Mutating a minibinder against an ASCH domain-containing protein

The target was an ASCH domain-containing protein from Faecalibacterium prausnitzii.

Target sequence: MSKAVLLSIRPEWCKKILDGEKTVEVRRTCPVHGTPFKAYIYCTRTASKEFILDNDNWDVSAKKHGGWPGKRGRVIGEFTCKKITGLTHVGETGSWESASLYVMAPGSYYKPADELLETACMSKETAEKYLKGRDGCGWHISDLKIYDHPRPLSDFTRLRATKFGYEPVRIEQPPQSWFYVEEKP

Starting binder: QVSREALREFRVHMIADFRVRRFRFRLIRRAARNGEGSPEEDRQARRNARQYFREQGQAIVRDFRERHLQ

A model of the two together, with the target as the first chain:
Amino acid sequence: MSKAVLLSIRPEWCKKILDGEKTVEVRRTCPVHGTPFKAYIYCTRTASKEFILDNDNWDVSAKKHGGWPGKRGRVIGEFTCKKITGLTHVGETGSWESASLYVMAPGSYYKPADELLETACMSKETAEKYLKGRDGCGWHISDLKIYDHPRPLSDFTRLRATKFGYEPVRIEQPPQSWFYVEEKP
Amino acid sequence: QVSREALREFRVHMIADFRVRRFRFRLIRRAARNGEGSPEEDRQARRNARQYFREQGQAIVRDFRERHLQ
């Protein structure tokens, strides 16, 4: 059984990914059994008021676009994650200004998170609010494929971990952050 | 000959490495407790992490020597 990840991302961030601006997604956790792995992008139904007003064509109903569904509430694409970068606080005060470092490929020196956060399209304030002083994972986005036709969650099957292995179950709710799914052909 | 600033920089990298490594193993333990992956996959994840951080630690020391010790 091939395992992939289904990842919930807000429409504001989805737009930046699709536009090529955002190439890292910051999360508090990540898969631990190695890279590369496939990740499906679920665009959440919730978006900021400003985003909706500025990006009306993202949330257009199927009737308005000749029967094609809008992006919110659908799986809009997929990518391969080939690298995970660790984020941590280091310093006397624990502030991002003195301590935010990346884990780079072997042979790389740790460096401030500024460059990683820029590629994640996150301000220091946004990252601090999200991580709340804890460690994090930067999921690197490569081989991005954007679907012409967003897919419903019902096209996907969650893999729920049990003491006997993974159990395929129907998706009733999108993940709060991410969960395992069967990789589709 | 090594400056105080160079030693402070080195300490920051060693602390970051320690914290990232600790976080990585915490995630591995959580996955194992949740039944994510087989026992063999868990053992492989632990082996891979140990190798990665061994290599990372060597790289930090090598970079420090190249920058500051000759």
């Amino acid at each position: 059984m091939s395992k992939a990840v289904l990842l919930s991302i807000r429409p504001e961030w989805c737009k930046k990914i699709l536009d090529g601006e955002k190439t890292v997604e910051v999360r508090r956790t990540c898969p631990v059994h190695g890279t590369p792995f496939k990740a499906y992008i679920y665009c959440t139904r919730t978006a900021s008021k400003e985003f909706i007003l500025d990006n009306d064509n993202w949330d257009v109903s199927a009737k308005k676009h000749g029967g094609w569904p809008g992006k919110r509430g659908r799986v809009i694409g997929e990518f391969t994650c080939k690298k995970i970068t660790g984020l941590t606080h280091v310093g006397e005060t624990g502030s991002w200004e003195s301590a935010s470092l990346y884990v780079m490929a072997p042979g790389s020196y740790y460096k401030p998170a500024d460059e990683l956060l820029e590629t994640a399209c996150m301000s220091k304030e946004t990252a601090e609010k999200y991580l709340k002083g804890r460690d994090g994972c930067g999921w690197h986005i490569s081989d991005l494929k954007i679907y012409d036709h967003p897919r419903p969650l019902s096209d996907f099957t969650r893999l729920r971990a049990t003491k006997f292995g993974y159990e395929p179950v129907r998706i009733e709710q999108p993940p709060q952050s991410w969960f395992y799914v069967e990789e589709k052909p | 000959q090594v400056s105080r600033e160079a030693l402070r920089e080195f300490r920051v990298h060693m602390i970051a490495d320690f914290r990232v490594r600790r976080f990585r193993f915490r995630l591995i333990r959580r996955a194992a407790r949740n039944g994510e992956g087989s026992p063999e996959e868990d053992r492989q994840a632990r082996r891979n992490a140990r190798q990665y951080f061994r290599e990372q630690g060597q790289a930090i020391v090598r970079d420090f020597r190249e920058r500051h010790l000759q």

All structures and binding effects described here were computed, not measured in a laboratory.

As long as D17E was included, the binder was predicted to track the running best, still the starting design, closely. In helix 1, D17 had hydrogen-bonded to target Y110. The longer glutamate kept the contact without the bond, which therefore seemed dispensable here. The mutation was not kept.

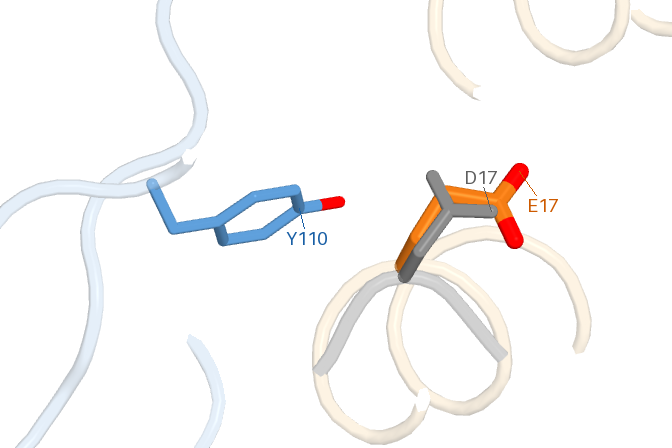
D17E beside target Y110, with the old side chain gray, the new one orange and target residues blue. Dashes in these pictures mark polar contacts in a single prediction; the discussion ignores those that don't recur across predictions.

Predicted binding under R19Y was severely impaired, and the mutation was dropped. In helix 1, R19 had rested against target T88 and hydrogen-bonded to the backbone of H89. The variant could not be placed reliably on the target, so its contacts were unknown. A rigid ring may have been unable to replace arginine's long, flexible reach.

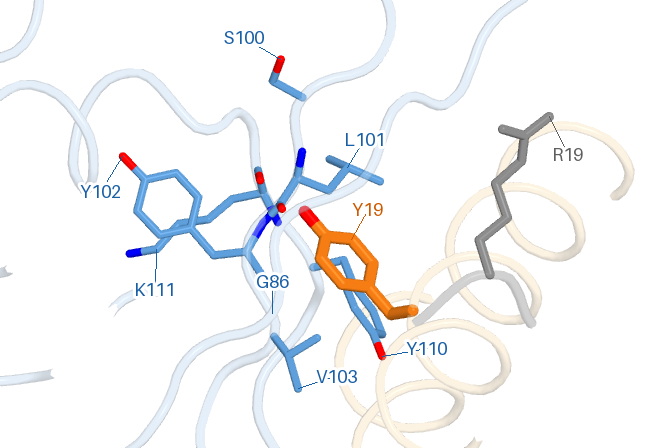
R19Y laid onto the earlier design's pose, near target S100, Y102 and Y110.

According to the prediction, the Y52E variant bound better, and it became the running best. In helix 2, Y52 had only grazed target M104 and P106, whereas glutamate settled against M104. Binder H13 also reached target Y102, although binder R26 lost its salt bridge to target D135. Removing a bulky, little-used ring may have let the helices seat better.

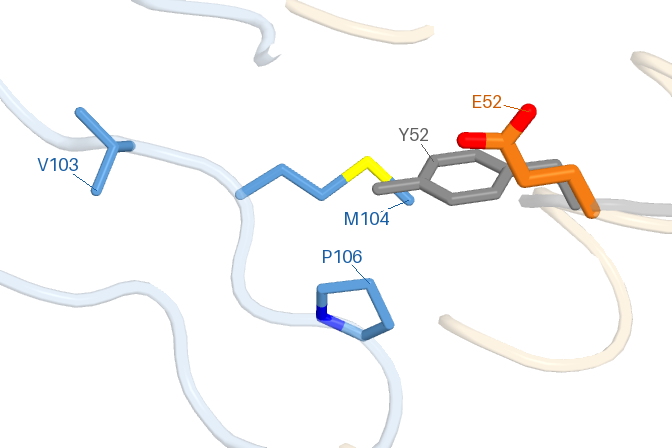
Y52E with target V103, M104 and P106.

When introduced into this binder, V20A improved predicted binding and was carried forward. Alanine touched target T88 and Y110 just as valine had, so the contacts did not explain the gain. Possibly the smaller side chain, which also favors helix formation, fitted this stretch of helix 1 more comfortably.

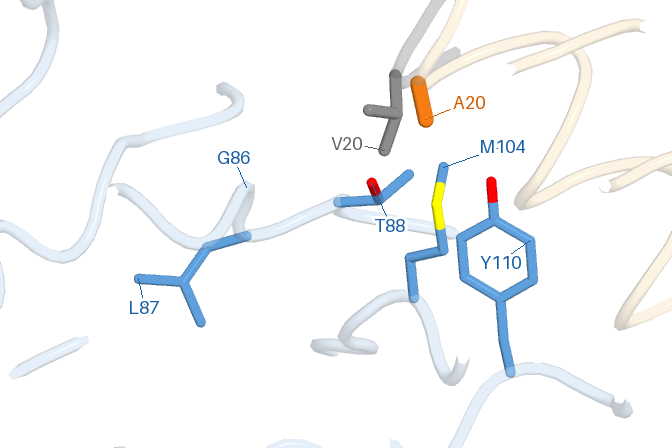
V20A with target T88, M104 and Y110.

Per the model, binding after F23Y moved downward, so phenylalanine stayed. F23, in helix 1, lay across target D135, G136 and C137. Tyrosine kept that footing and added a hydrogen bond to the backbone of target R28. The bond may not have repaid the cost of taking the hydroxyl out of water.

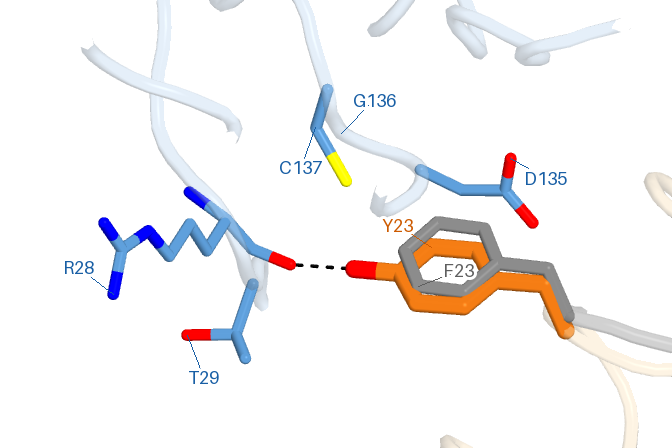
F23Y with target R28, D135, G136 and C137.

Provided F23E+A31L+Q56G+D63A was present, the binder's modelled hold loosened sharply, and the set was discarded. The binder shifted on the target. E23 formed a salt bridge with target R134 but left G136 and C137, while L31 made fuller contact with target V32. G56 gave up glutamine's contacts with target M104, S108 and Y110, and A63 still touched target Y109 but lost the hydrogen bond to its backbone. The blame could not be assigned to any one mutation.

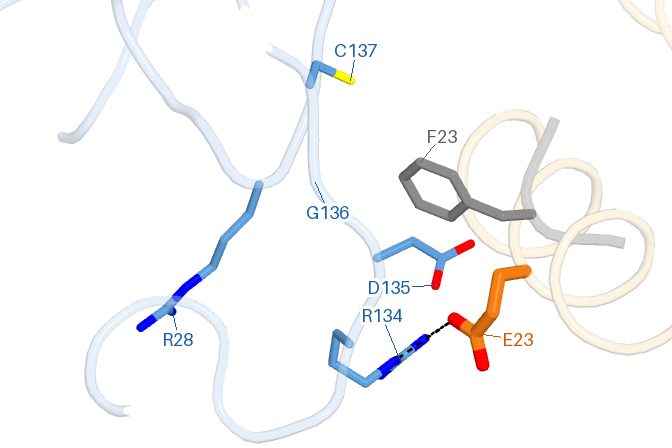
F23E with target R134, D135, G136 and C137.

As long as D42Y was included, the binder was expected to underperform the running best, and the mutation was set aside. D42, in helix 2, had hydrogen-bonded to target H33, while tyrosine found no lasting partner. Binder E41 gained a salt bridge to target K3, but that evidently did not compensate. A short polar side chain seemed better suited to the histidine.

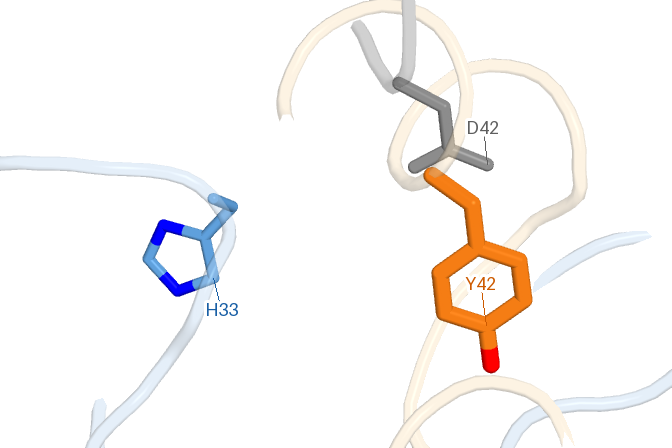
D42Y beside target H33.

Computed binding under V12I+H13S+D17N+D63E was improved, and all four mutations entered the running best. The new residues largely repeated the old contacts. I12 lay against target Y102, S13 touched target Y109 and Y110 and kept the hydrogen bond to the Y110 backbone, and N17 retained aspartate's bond to Y110. E63 stayed on target Y109 but lost its backbone bond and the S108 contact. Elsewhere, binder R8 gained a salt bridge to target E92. That pairing may have helped, but no single mutation could be credited.

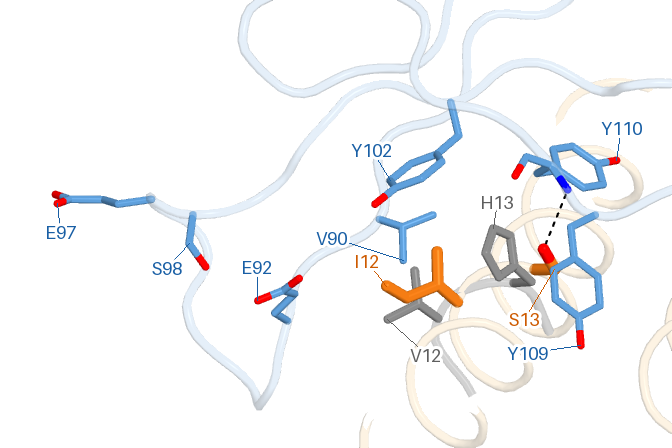
H13S and V12I with target E92, Y102, Y109 and Y110.

According to the prediction, the F23K variant bound about as well as the running best, and it was not adopted. Lysine left target G136 and C137 but stayed against D135 and hydrogen-bonded to the backbones of R28 and D135. Those bonds, from a positive group near an acidic residue, plausibly offset the loss of the ring.

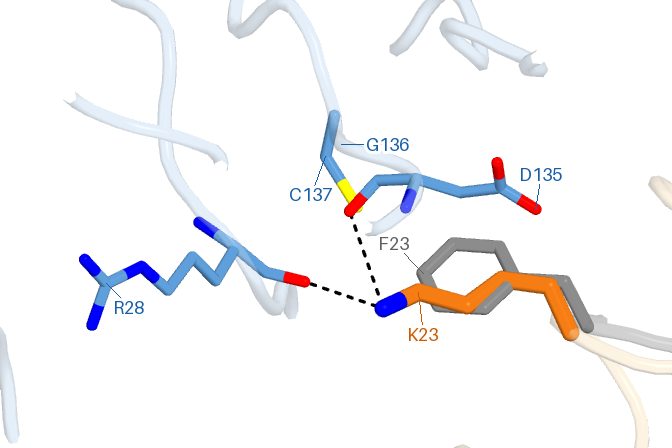
F23K with target R28, D135, G136 and C137.

When introduced into this binder, R67K had little effect on predicted binding, and arginine was retained. Near the end of helix 2, R67 had leaned on target Y109, a contact lysine did not maintain. Binder E63 meanwhile gained hydrogen bonds to target S108 and the Y109 backbone. Either these compensated or the arginine had contributed little.

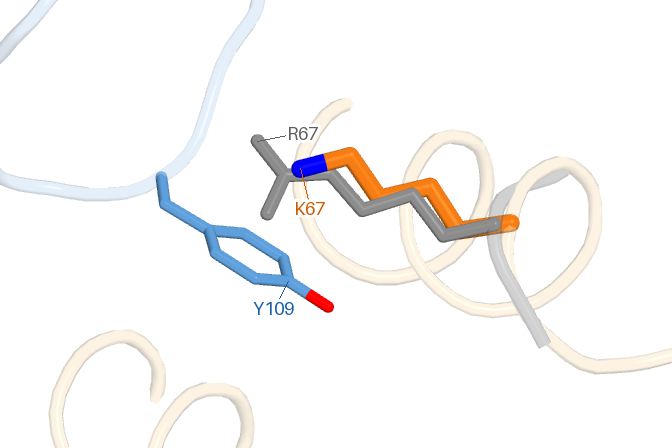
R67K beside target Y109.

Per the model, binding after Q56G alone moved downward, and the mutation was rejected. From helix 2, Q56 had touched target M104 and Y110 and hydrogen-bonded to the backbone at A105, G107 and S108. Glycine merely brushed G107, and binder S13, A16 and N17 lost interactions with Y110. The glutamine amide appeared to anchor this target loop, although glycine may also have weakened the helix.

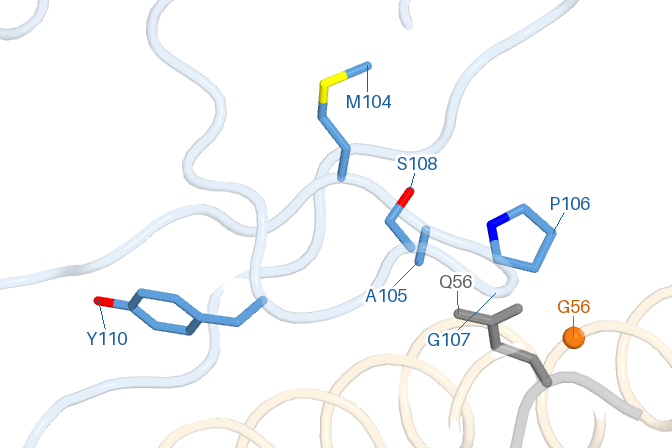
Q56G with the target loop from M104 to S108, and Y110.

Provided A16V was present, the binder's predicted hold loosened, so alanine stayed. A16 had sat against target Y110. Valine instead met target T88, Y102 and M104, while binder S13 and A20 lost packing against Y110. The branched side chain probably nudged helix 1 away from that ring, and its new neighbors did not make up the difference.

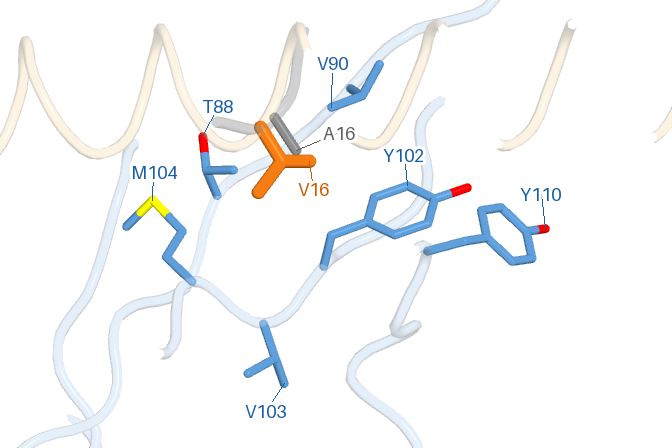
A16V with target T88, Y102, M104 and Y110.

As long as E9Q+F10L+L27M+Q56Y was included, the binder was predicted to fall far below the running best, and none of these mutations was kept. Q9 added target Y110 to its Y109 contact, L10 skimmed Y109 as phenylalanine had, and M27 extended from target T29 to C30 and C137. Y56 rested on target P106 without glutamine's backbone bonds, and binder S13, A16 and N17 again lost interactions with Y110. The resemblance to Q56G made position 56 a suspect, though the other mutations could have contributed.

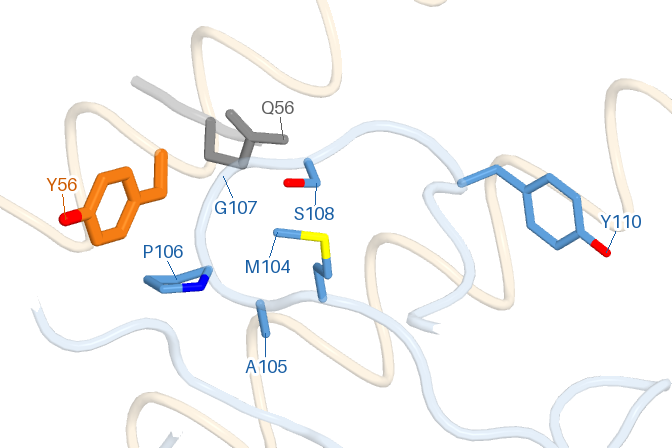
Q56Y with the target loop from M104 to S108, and Y110.

Modelled binding under E41D was essentially preserved, and the running best stood. Both acids lay against target H33 from helix 2. Binder E36 lost hydrogen bonds to target K3 and Y180, and binder D42 lost its bond to H33, while the backbone of binder G37 gained one to target Y166. This region seemed able to trade polar contacts, and the D42 bond alone was apparently not essential.

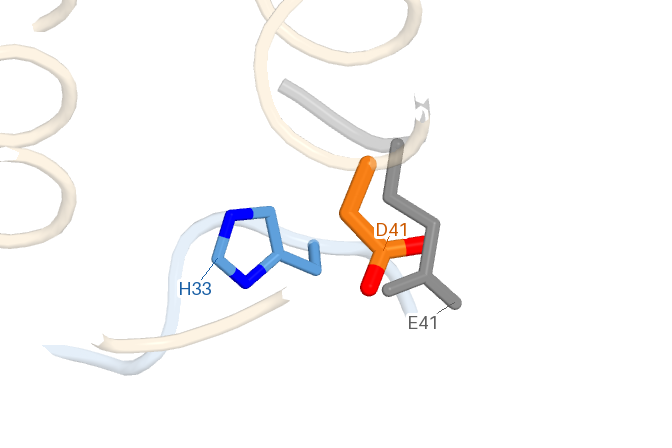
E41D beside target H33.

According to the prediction, the F23L variant bound worse than the running best, and it was discarded. Leucine touched target D135 but no longer covered G136 and C137. It offered neither phenylalanine's flat face nor lysine's hydrogen bonds, suggesting that hydrophobicity alone was not enough here.

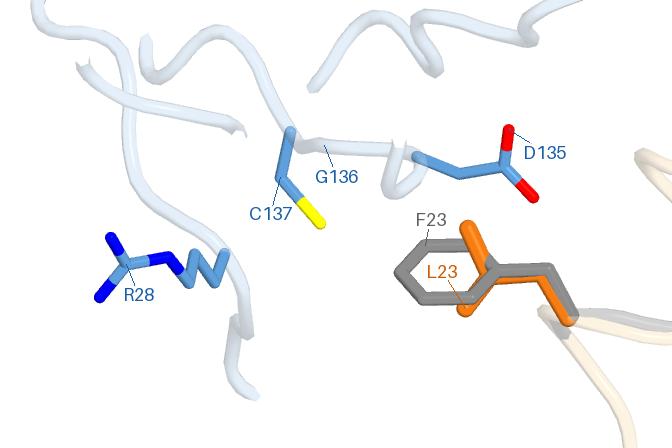
F23L with target D135, G136 and C137.

When introduced into this binder, I15W left predicted binding about the same and was not carried forward. In helix 1, I15 had rested against target V90, which the larger tryptophan hardly reached. This hydrophobic contact was probably a minor one.

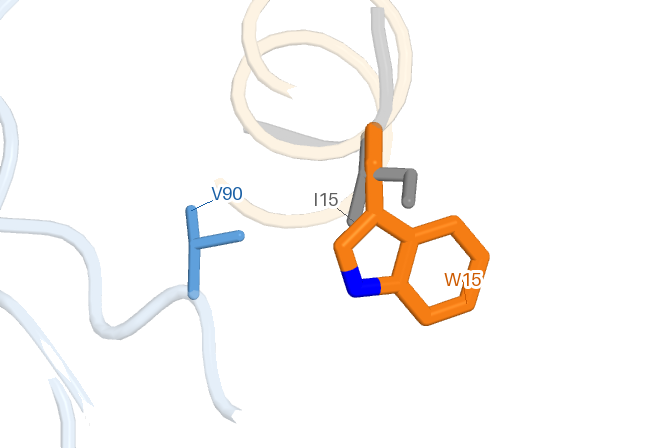
I15W beside target V90.

The best design overall carried V12I+H13S+A20 in place of the starting residues, together with D17N+Y52E+D63E, position 20 having changed by V20A. It was predicted to bind far better than the start, with a confidently modelled interface.

Final binder: QVSREALREFRISMIANFRARRFRFRLIRRAARNGEGSPEEDRQARRNARQEFREQGQAIVREFRERHLQ

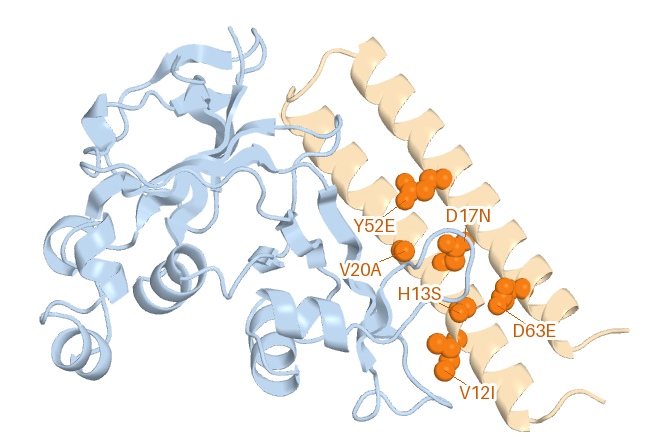
The final complex, with the target pale blue, the binder pale orange and side chains that differ from the start shown as orange spheres.

The predictions favored a binder that enclosed the target's M104 to Y110 loop between its two helices. Binder Q56 bonded to the loop's backbone, while S13, A16, N17, A20 and I60 surrounded target Y110. Alanine was preferred to valine at both 16 and 20, and glutamate to tyrosine at 52, beside target M104. Away from this loop, the predictions favored arginine at 19 for the backbone of target H89, aspartate at 42 near target H33, and at 23 either phenylalanine across target D135 to C137 or lysine bonding to nearby backbone. Positions 15, 17, 41 and 67 tolerated the replacements tried. The changes to avoid were loss of the glutamine at 56, valine at 16 or 20, leucine at 23, and tyrosine at 19, 23 or 42.